Designing a minibinder against a bacterial STAS domain-containing protein

The binder covers a largely hydrophobic surface on its target, a bacterial STAS domain-containing protein, where a helix lies beside a strand and the loop leading into it.

Target sequence: MRAAMPEYYEIKIMGHLDLHWSDWFAGMKLTHLEGDETLLAGTLPDQAALHSLLERIRDLNLTLILVNCGSPSTQDADKNNKE

Starting binder, 93 residues: DSASTKRLVRKIKQFLRDIIENSGDNAKPLLLVLEAFIDQLVRIYGVSEDEEREIRELLDEANQAASDGYGNWTFVIRGNNLELIFRRRKRSQ

Modelled complex:
């Protein structure tokens, strides 16, 4: 049971992806960010879900900027990251 | 841009060696994400055949060293600089 713990992911890609793609990306929330980026955010249930999501990003020729796994408020990085 | 690509390749190799030497447990999600950035680097910027082979061999070795199953890490990877930040979580047993 400990092997398949859900984890929270934030994934940034280059460009503004059409927000209708949410269903295609495992139901993750898509948000357009400043600077022509799109944020995909949500909880993925296991490693296989992560793998499938990354494959879909690859299949669409989208460019990954950042992947964050873990709590968004583990902290400190937010202060510098905004700058 | 060959100089920027060489710098990224060196960082990738160092990250993989660090995982091999210092992590055995629960690095699989990190390695999946890192592999996605490696694929992107090779596809977009072009990497010599020798460099790609070396990176892929290191990735395979890191995957063999990494245990399956438990997610004990948090991490951030940023594409252009391959900034890697990871922390072990408390034991989740």
């Amino acid at each position: 049971m400990r092997a398949a713990m859900p984890e929270y992911y934030e994934i940034k890609i280059m460009g503004h992806l059409d927000l209708h793609w949410s269903d295609w990306f495992a139901g993750m929330k898509l948000t357009h960010l400043e600077g022509d980026e799109t944020l995909l955010a949500g909880t993925l249930p296991d490693q296989a879900a992560l793998h499938s999501l990354l494959e879909r990003i690859r299949d669409l020729n989208l460019t990954l900027i950042l992947v964050n796994c873990g709590s968004p408020s583990t902290q400190d990085a937010d202060k510098n990251n905004k700058e | 841009d060959s100089a920027s690509t060489k710098r990224l390749v060196r960082k990738i190799k160092q990250f993989l060696r660090d995982i091999i030497e210092n992590s055995g447990d629960n690095a699989k999600p990190l390695l999946l994400v890192l592999e996605a950035f490696i694929d992107q680097l090779v596809r977009i910027y072009g990497v010599s055949e020798d460099e790609e082979r070396e990176i892929r061999e290191l990735l395979d070795e890191a995957n063999q060293a990494a245990s399956d199953g438990y997610g004990n890490w948090t991490f951030v990877i940023r594409g252009n600089n391959l900034e890697l930040i990871f922390r072990r979580r408390k034991r989740s047993q």

At the start, the binder's second helix lays Leu32, Val33, Ala36, Phe37 and Gln40 across this surface. Each round makes changes to the parent sequence, meaning the best binder so far. All structures and outcomes here are a model's predictions, plausible but untested by experiment.

1. Q: Binder Gln40 rests against target Thr63 and Leu64 and hydrogen-bonds to the Leu64 backbone. What consequence does methionine in its place have? A: Predicted binding becomes much weaker, and no reliable pose emerges. Methionine is similar in size but lacks the amide, so the hydrogen bond probably matters.

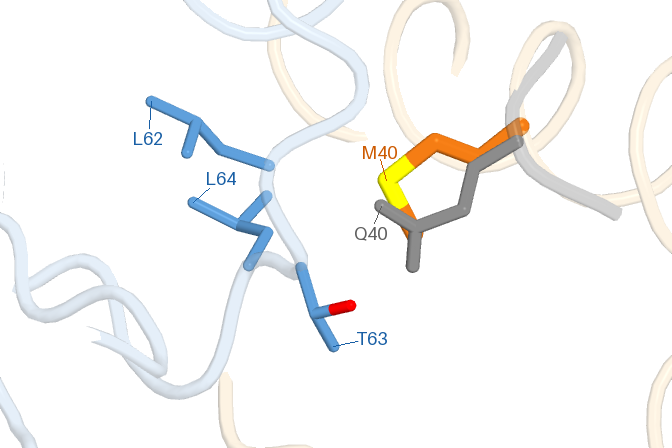
Methionine (orange) in place of binder Gln40 (gray), with target Leu62, Thr63 and Leu64 (blue). Only one of the repeated predictions is pictured each time, with dashes for its possible hydrogen bonds; only those that persist from model to model count as bonds in the text.

2. Q: Binder Pro29 grazes target Tyr9, Gln47 and Leu50, Gly69 grazes target Arg2, Ile77 grazes target Ile65 and Leu66, and Arg89 has no lasting contact. Alanine in place of Pro29 and Gly69, lysine in place of Ile77 and leucine in place of Arg89 would impair recognition. True? A: True, predicted recognition is badly impaired, with no dependable pose. A charged lysine beside the target's hydrophobic strand may be costly, but no change is tested alone.

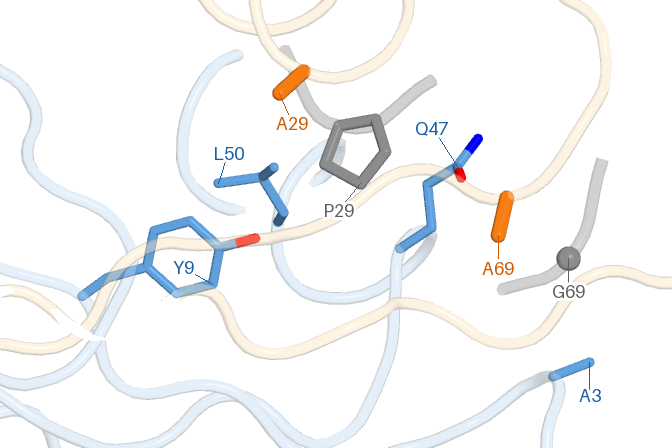
Alanines in place of binder Pro29 and Gly69, overlaid on the parent pose, with target Ala3, Tyr9, Gln47 and Leu50.

3. Q: Binder Asp68 has no regular partner, while Val76 lies against target Leu66. Should I worry about glutamate in place of Asp68 and serine in place of Val76? A: No, predicted binding is about the same, and the parent sequence stays. The pose shifts, Ser76 still meets target Leu66, Glu68 brushes target Gln47, and the two chains' Glu83 residues come close.

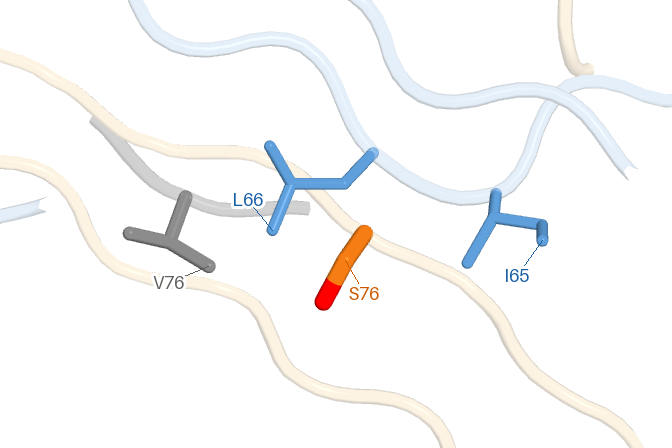
Serine in place of binder Val76, the parent overlaid on the new pose, with target Ile65 and Leu66.

4. Q: Binder Gln40 bonds to target Leu64, Phe75 brushes target Val67 and Asn68, Val76 meets target Leu66, and Arg89 is free. Do glutamate, tyrosine, proline and phenylalanine in their respective places render the binder less effective? A: Yes, far less effective in the model, which cannot place it reliably. Glutamate cannot donate glutamine's hydrogen bond, and proline tends to disrupt strands, so either could be responsible.

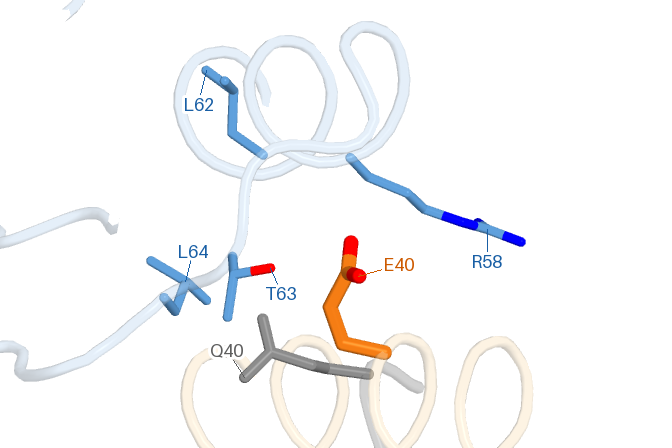
Glutamate in place of binder Gln40, overlaid on the parent pose, with target Arg58, Thr63 and Leu64.

5. Q: Binder Trp73 lightly touches target Cys69, Ile77 grazes target Ile65 and Leu66, and Asp68 and Arg87 lack lasting contacts. What follows from proline in place of Asp68, phenylalanine in place of Trp73, leucine in place of Ile77 and glutamate in place of Arg87? A: Predicted binding becomes stronger, and all four changes enter the parent sequence. In a shifted pose, Phe73 packs against target Cys69 and bonds to it backbone to backbone, while Leu77 forms a backbone bond with target Ile65. Pro68 brushes target Gln47, Glu87 stays free, and binder Arg43 moves away from target Arg58. Pairing between the two proteins' strands probably explains the gain.

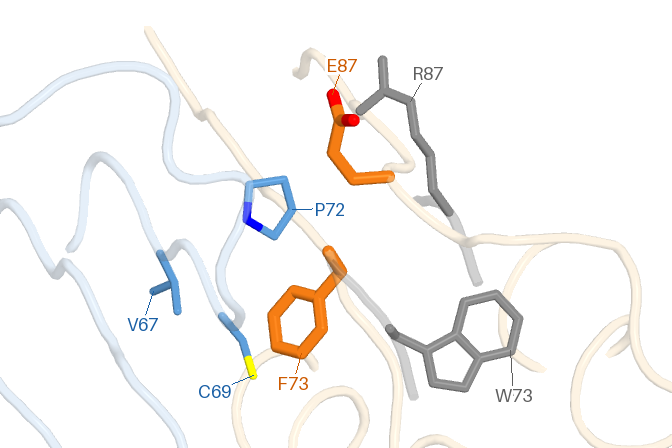
Phenylalanine and glutamate in place of binder Trp73 and Arg87, the parent overlaid on the new pose, with target Val67, Cys69 and Pro72.

6. Q: Binder Pro29 contacts target Gln47, Val33 meets target Val67, Phe37 covers target Leu64, Ile65 and Val67, and Val76 meets target Leu66. Lysine, aspartate, isoleucine and leucine in their respective places would impair recognition. True? A: True, modelled recognition suffers greatly, and no convincing pose remains. Burying aspartate's charge and losing the broad phenylalanine ring are both plausible causes.

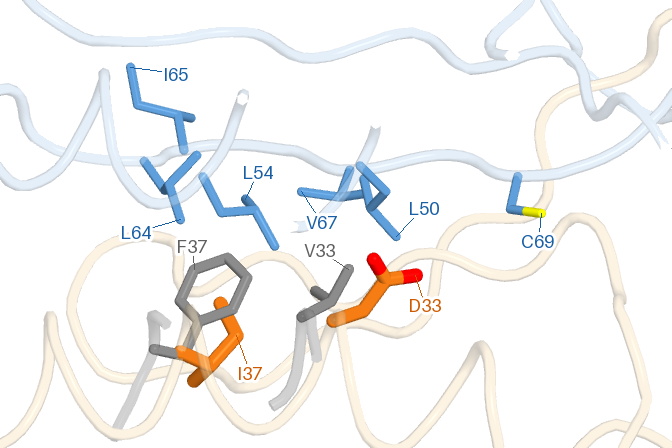
Isoleucine and aspartate in place of binder Phe37 and Val33, overlaid on the parent pose, with target Leu50, Leu64 and Val67.

7. Q: Binder Leu32 lies against target Gln47, Leu50 and His51, and Val33 against target Val67. I'm worried that aspartate in place of Leu32 and tyrosine in place of Val33 might wreck binding. Should I be? A: Yes, binding is predicted to worsen sharply, leaving the pose uncertain. Aspartate probably suits this greasy patch poorly, and tyrosine may overfill valine's space.

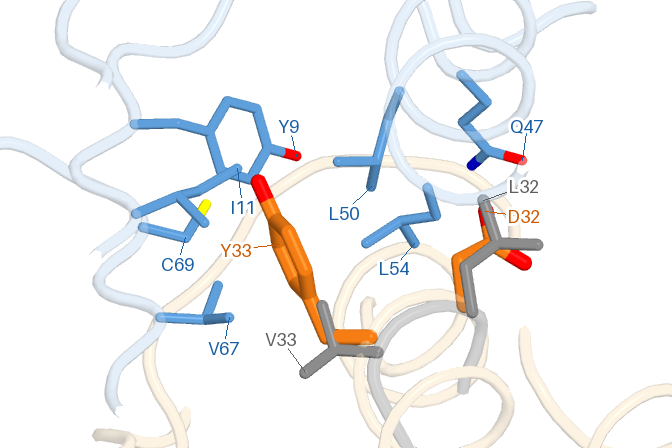
Aspartate and tyrosine in place of binder Leu32 and Val33, overlaid on the parent pose, with target Gln47, Leu50 and Val67.

8. Q: Binder Leu32 sits on that same target helix, and Pro68 brushes target Gln47. Do phenylalanine in place of Leu32 and alanine in place of Pro68 render the binder less effective? A: No, it is predicted to be about equally effective, and neither change is kept. Phe32 still covers target Leu50 and His51, while Ala68 grazes target Met5. Position 32 seems to accept a larger hydrophobic group.

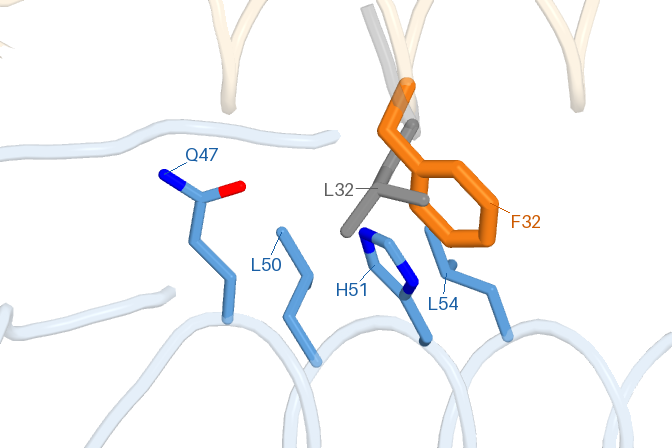
Phenylalanine in place of binder Leu32, with target Gln47, Leu50, His51 and Leu54.

9. Q: Binder Ile44 only just reaches target Thr63. What consequence does arginine in its place have? A: Computed binding becomes stronger, and Arg44 joins the parent sequence. It lies against target Thr63 and hydrogen-bonds to that residue and to target Asn61, including the Asn61 backbone. Binder Val33 and Phe37 also gain contact with target Leu50 and Leu66, respectively. A polar side chain may suit this polar loop better.

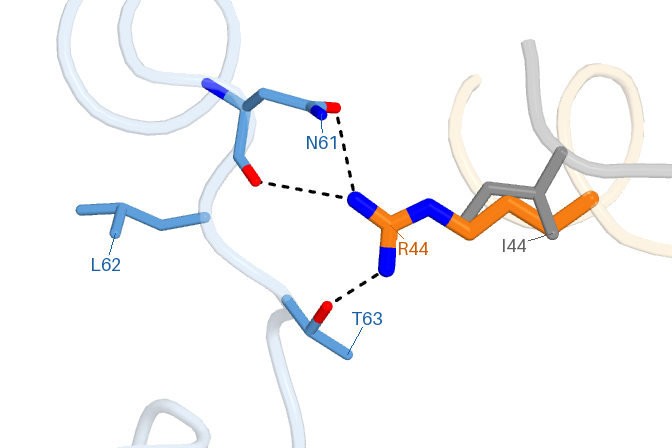
Arginine in place of binder Ile44, with target Asn61, Leu62 and Thr63.

10. Q: Binder Tyr70 touches target Met5, Thr74 hydrogen-bonds to target Asn68, and Asn81 is free. Binder Arg78 rests on target Ile65 and forms a salt bridge with target Glu37, near target Lys12. Leucine in place of Tyr70, tryptophan in place of Thr74, valine in place of Arg78 and threonine in place of Asn81 would impair recognition. True? A: True, the predicted loss is large, with no trustworthy pose. Removing both polar links along the strand is a likely cause, though the changes cannot be separated.

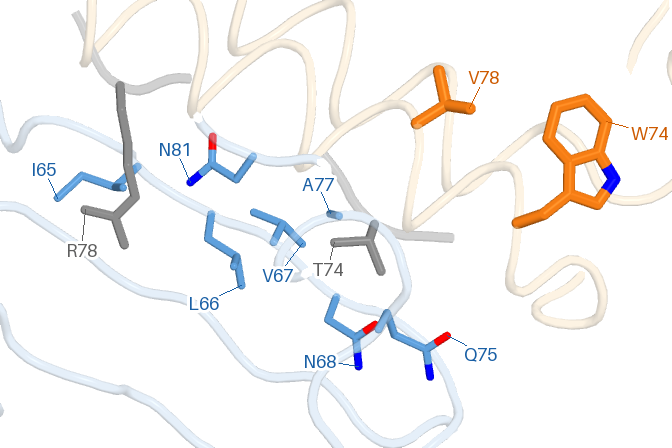
Tryptophan and valine in place of binder Thr74 and Arg78, overlaid on the parent pose, with target Ile65 and Asn68.

11. Q: Binder Val76 still lies against target Leu66. Should I worry about serine in its place, this time alone? A: Yes, binding is predicted to worsen. Ser76 keeps the contact, but binder Arg78 loses its salt bridge. Since serine is tolerated in round 3, valine's preference for strands may matter more once the strands pair.

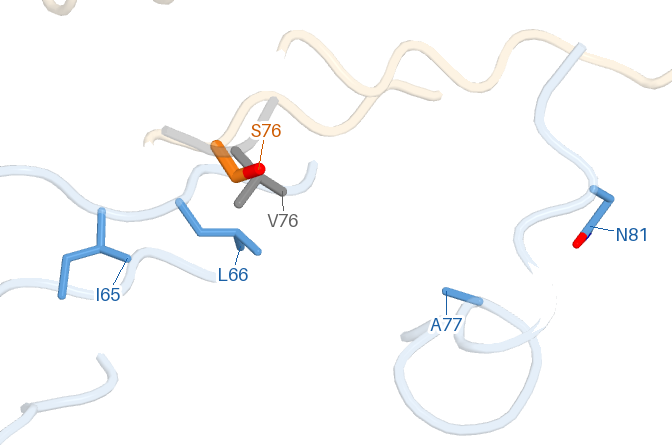
Serine in place of binder Val76, with target Ile65 and Leu66.

12. Q: Binder Val33 nestles against target Leu50 and Val67, and Arg43 sits near the like-charged target Arg58. Do threonine in place of Val33 and glutamate in place of Arg43 render the binder less effective? A: Yes, far less effective by prediction, with no reliable pose. Glutamate should relieve the repulsion, so suspicion falls on burying threonine's hydroxyl, although neither change is isolated.

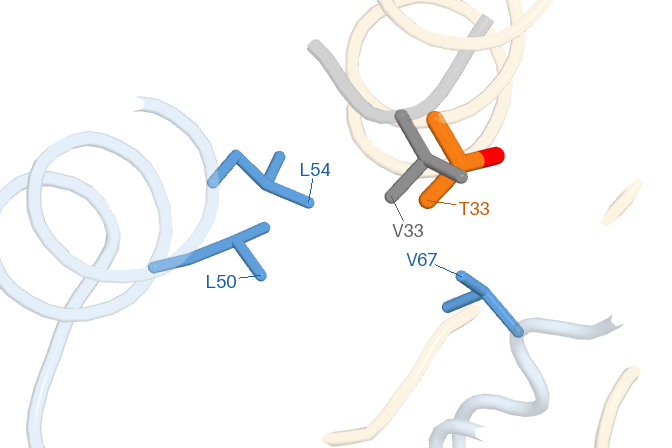
Threonine in place of binder Val33, overlaid on the parent pose, with target Leu50, Leu54 and Val67.

13. Q: Binder Leu32 contacts target Gln47, Leu50 and His51, Phe73 and Phe75 pair with target Cys69 and Val67, and Asn81 is free. What follows from tyrosine in place of Leu32 and Phe75, leucine in place of Phe73 and serine in place of Asn81? A: Predicted binding becomes much weaker. The pose shifts, Tyr32 misses target Leu50, and Tyr75 takes over the bond to target Cys69, which Leu73 hardly reaches. Binder Thr74 and Leu77 lose their hydrogen bonds, suggesting that the strand slips out of register.

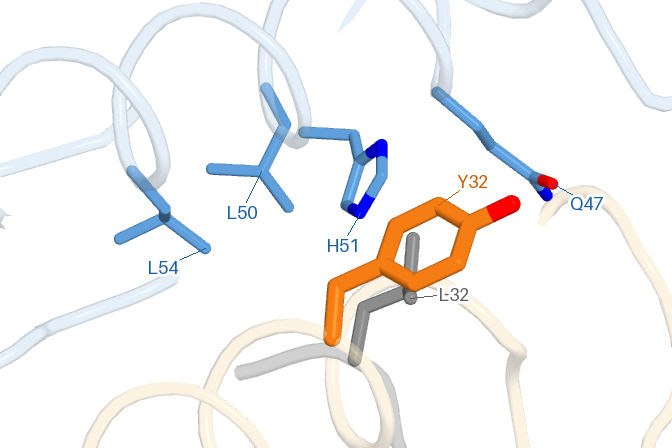
Tyrosine in place of binder Leu32, with target Gln47, Leu50 and His51.

14. Q: Binder Arg44 bonds to target Asn61 and Thr63, while Ile85 has no lasting contact. Serine in place of Arg44 and arginine in place of Ile85 would impair recognition. True? A: Not true; predicted recognition stays about steady, and the parent sequence is retained. Neither new residue engages the target consistently, so arginine's hydrogen bonds appear dispensable and may not explain round 9.

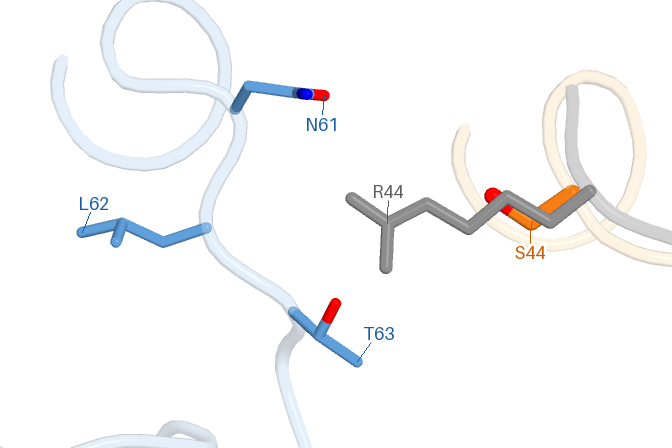
Serine in place of binder Arg44, with target Asn61, Leu62 and Thr63.

15. Q: Binder Phe73 lies against target Cys69 and bonds to its backbone. Might isoleucine in its place wreck binding? A: Yes, binding is predicted to worsen greatly. Ile73 scarcely reaches Cys69, and the backbone bond disappears. Binder Tyr70 gains target Glu7, but Val33 loses target Leu50 and Arg78 loses its salt bridge. A shorter, branched side chain seems unable to seat this end of the strand.

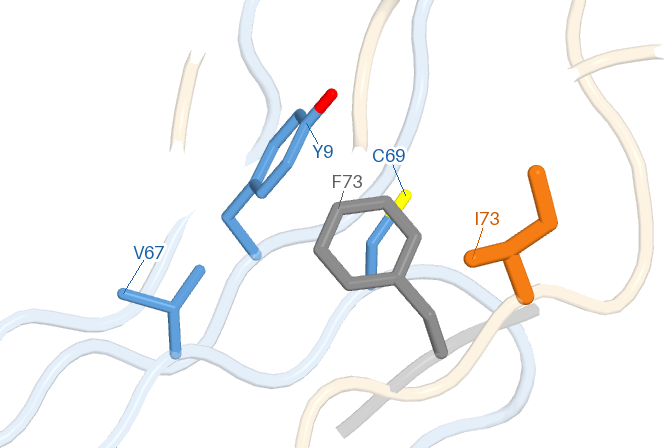
Isoleucine in place of binder Phe73, with target Tyr9, Val67 and Cys69.

16. Q: Binder Leu77 shares a backbone hydrogen bond with target Ile65. Does isoleucine in its place render the binder less effective? A: Yes, much less effective in the model. The bond survives and binder Arg43 gains one to target Asn61, but Val33 loses target Leu50 and Arg78 loses its salt bridge. The local contacts do not explain so large a drop; branching nearer the backbone may disturb the packing.

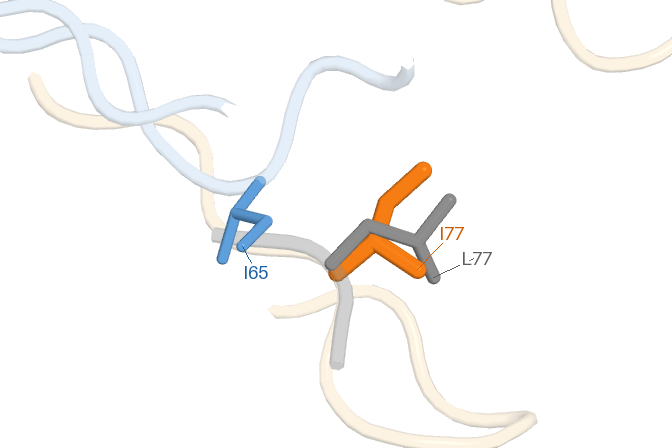
Isoleucine in place of binder Leu77, with target Ile65.

17. Q: Binder Ala36 sits against target Leu54. What consequence does valine in its place have? A: Predicted binding becomes much weaker. Val36 reaches target Leu64 as well as Leu54, and binder Tyr70 and Phe73 gain contacts. However, Val33 loses target Leu50, and Phe37 loses target Ile65 and Leu66. The extra bulk probably wedges the helix away.

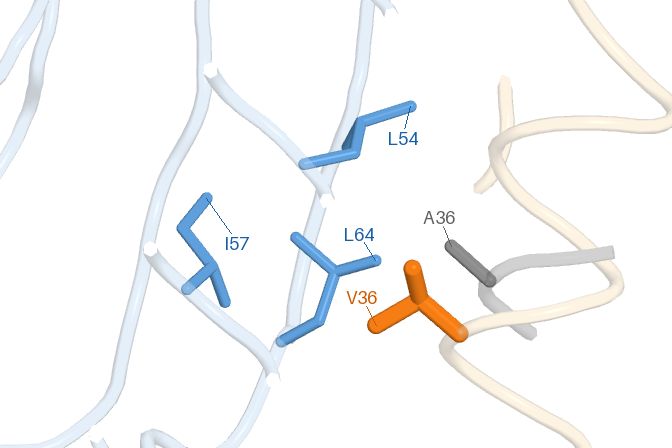
Valine in place of binder Ala36, with target Leu54, Ile57 and Leu64.

18. Q: Binder Phe73 and Leu77 pair with target Cys69 and Ile65. Methionine in place of both would impair recognition. True? A: True, recognition is predicted to suffer. Both backbone bonds persist, Met73 still rests on target Cys69, and binder Tyr70 gains target Glu7, but Val33 loses target Leu50. Flexible methionines may preserve the pairing while fitting less snugly.

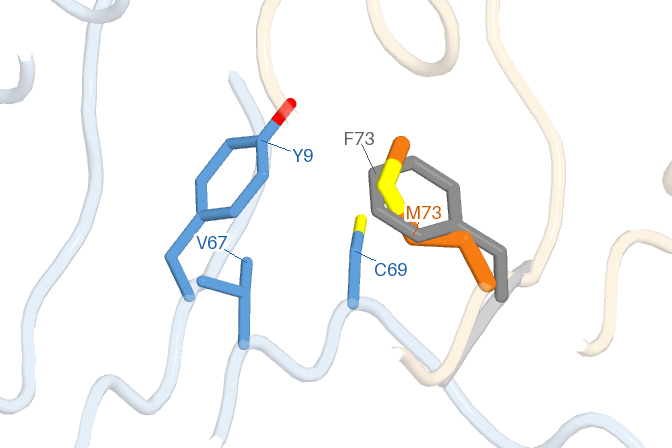
Methionine in place of binder Phe73, with target Tyr9, Val67 and Cys69.

19. Q: Binder Asp1 has no regular partner, and Phe75 bonds backbone to backbone with target Val67. Should I worry about serine in place of Asp1 and isoleucine in place of Phe75? A: No, they are predicted to enhance binding, and both are kept. Ser1 stays free and Ile75 keeps the bond, while binder Leu32, Tyr70 and Phe73 gain target Leu54, Glu7 and Tyr9, respectively. The smaller, strand-favoring isoleucine may let its neighbors settle closer, though it is not tested alone.

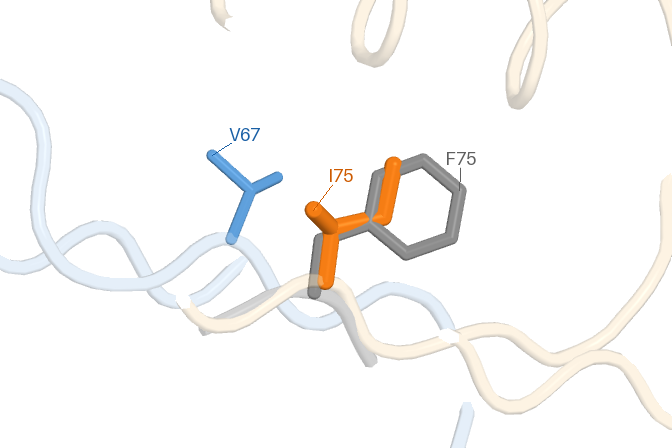
Isoleucine in place of binder Phe75, with target Val67.

The best design carries the changes from rounds 5, 9 and 19. It has a confidently modelled interface and is predicted to bind far better than the starting binder.

Final sequence: SSASTKRLVRKIKQFLRDIIENSGDNAKPLLLVLEAFIDQLVRRYGVSEDEEREIRELLDEANQAASPGYGNFTIVLRGNNLELIFERRKRSQ

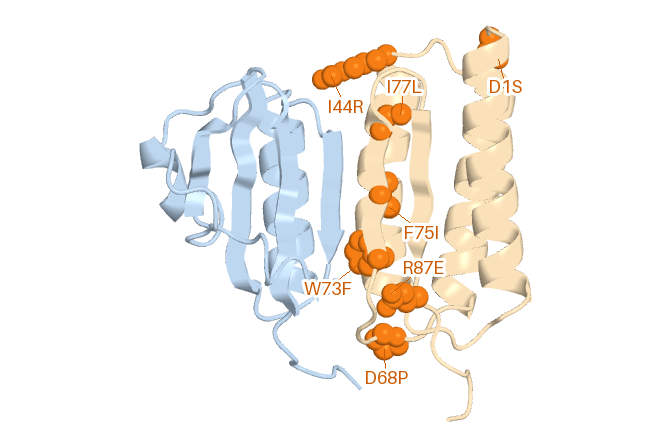
The final complex, with the target pale blue, the binder pale orange and side chains that differ from the start as orange spheres.

The predictions favor a binder that grips this target with a helix and a paired strand. On the binder's helix, they favor leucine or phenylalanine at 32, valine at 33, a small alanine at 36 and phenylalanine at 37, together covering the hydrophobic patch around target Leu50, Leu54, Leu64 and Val67. Binder Gln40 supplies an amide for the target's Leu64 backbone. Position 44 seems to prefer a polar residue, though not necessarily arginine.

On the binder's strand, they favor the hydrophobic trio Phe73, Ile75 and Leu77, whose backbones pair with target Cys69, Val67 and Ile65. Alongside them, Thr74 hydrogen-bonds to target Asn68, Val76 covers target Leu66, and Arg78 offers a positive charge to target Glu37.

The predictions argue against extra bulk at binder position 36, loss of the amide at 40, isoleucine at 73 or 77, and serine at 76 once the strands pair. Polar or charged groups at 32 and 33 also look unfavorable, although that evidence comes only from combined changes.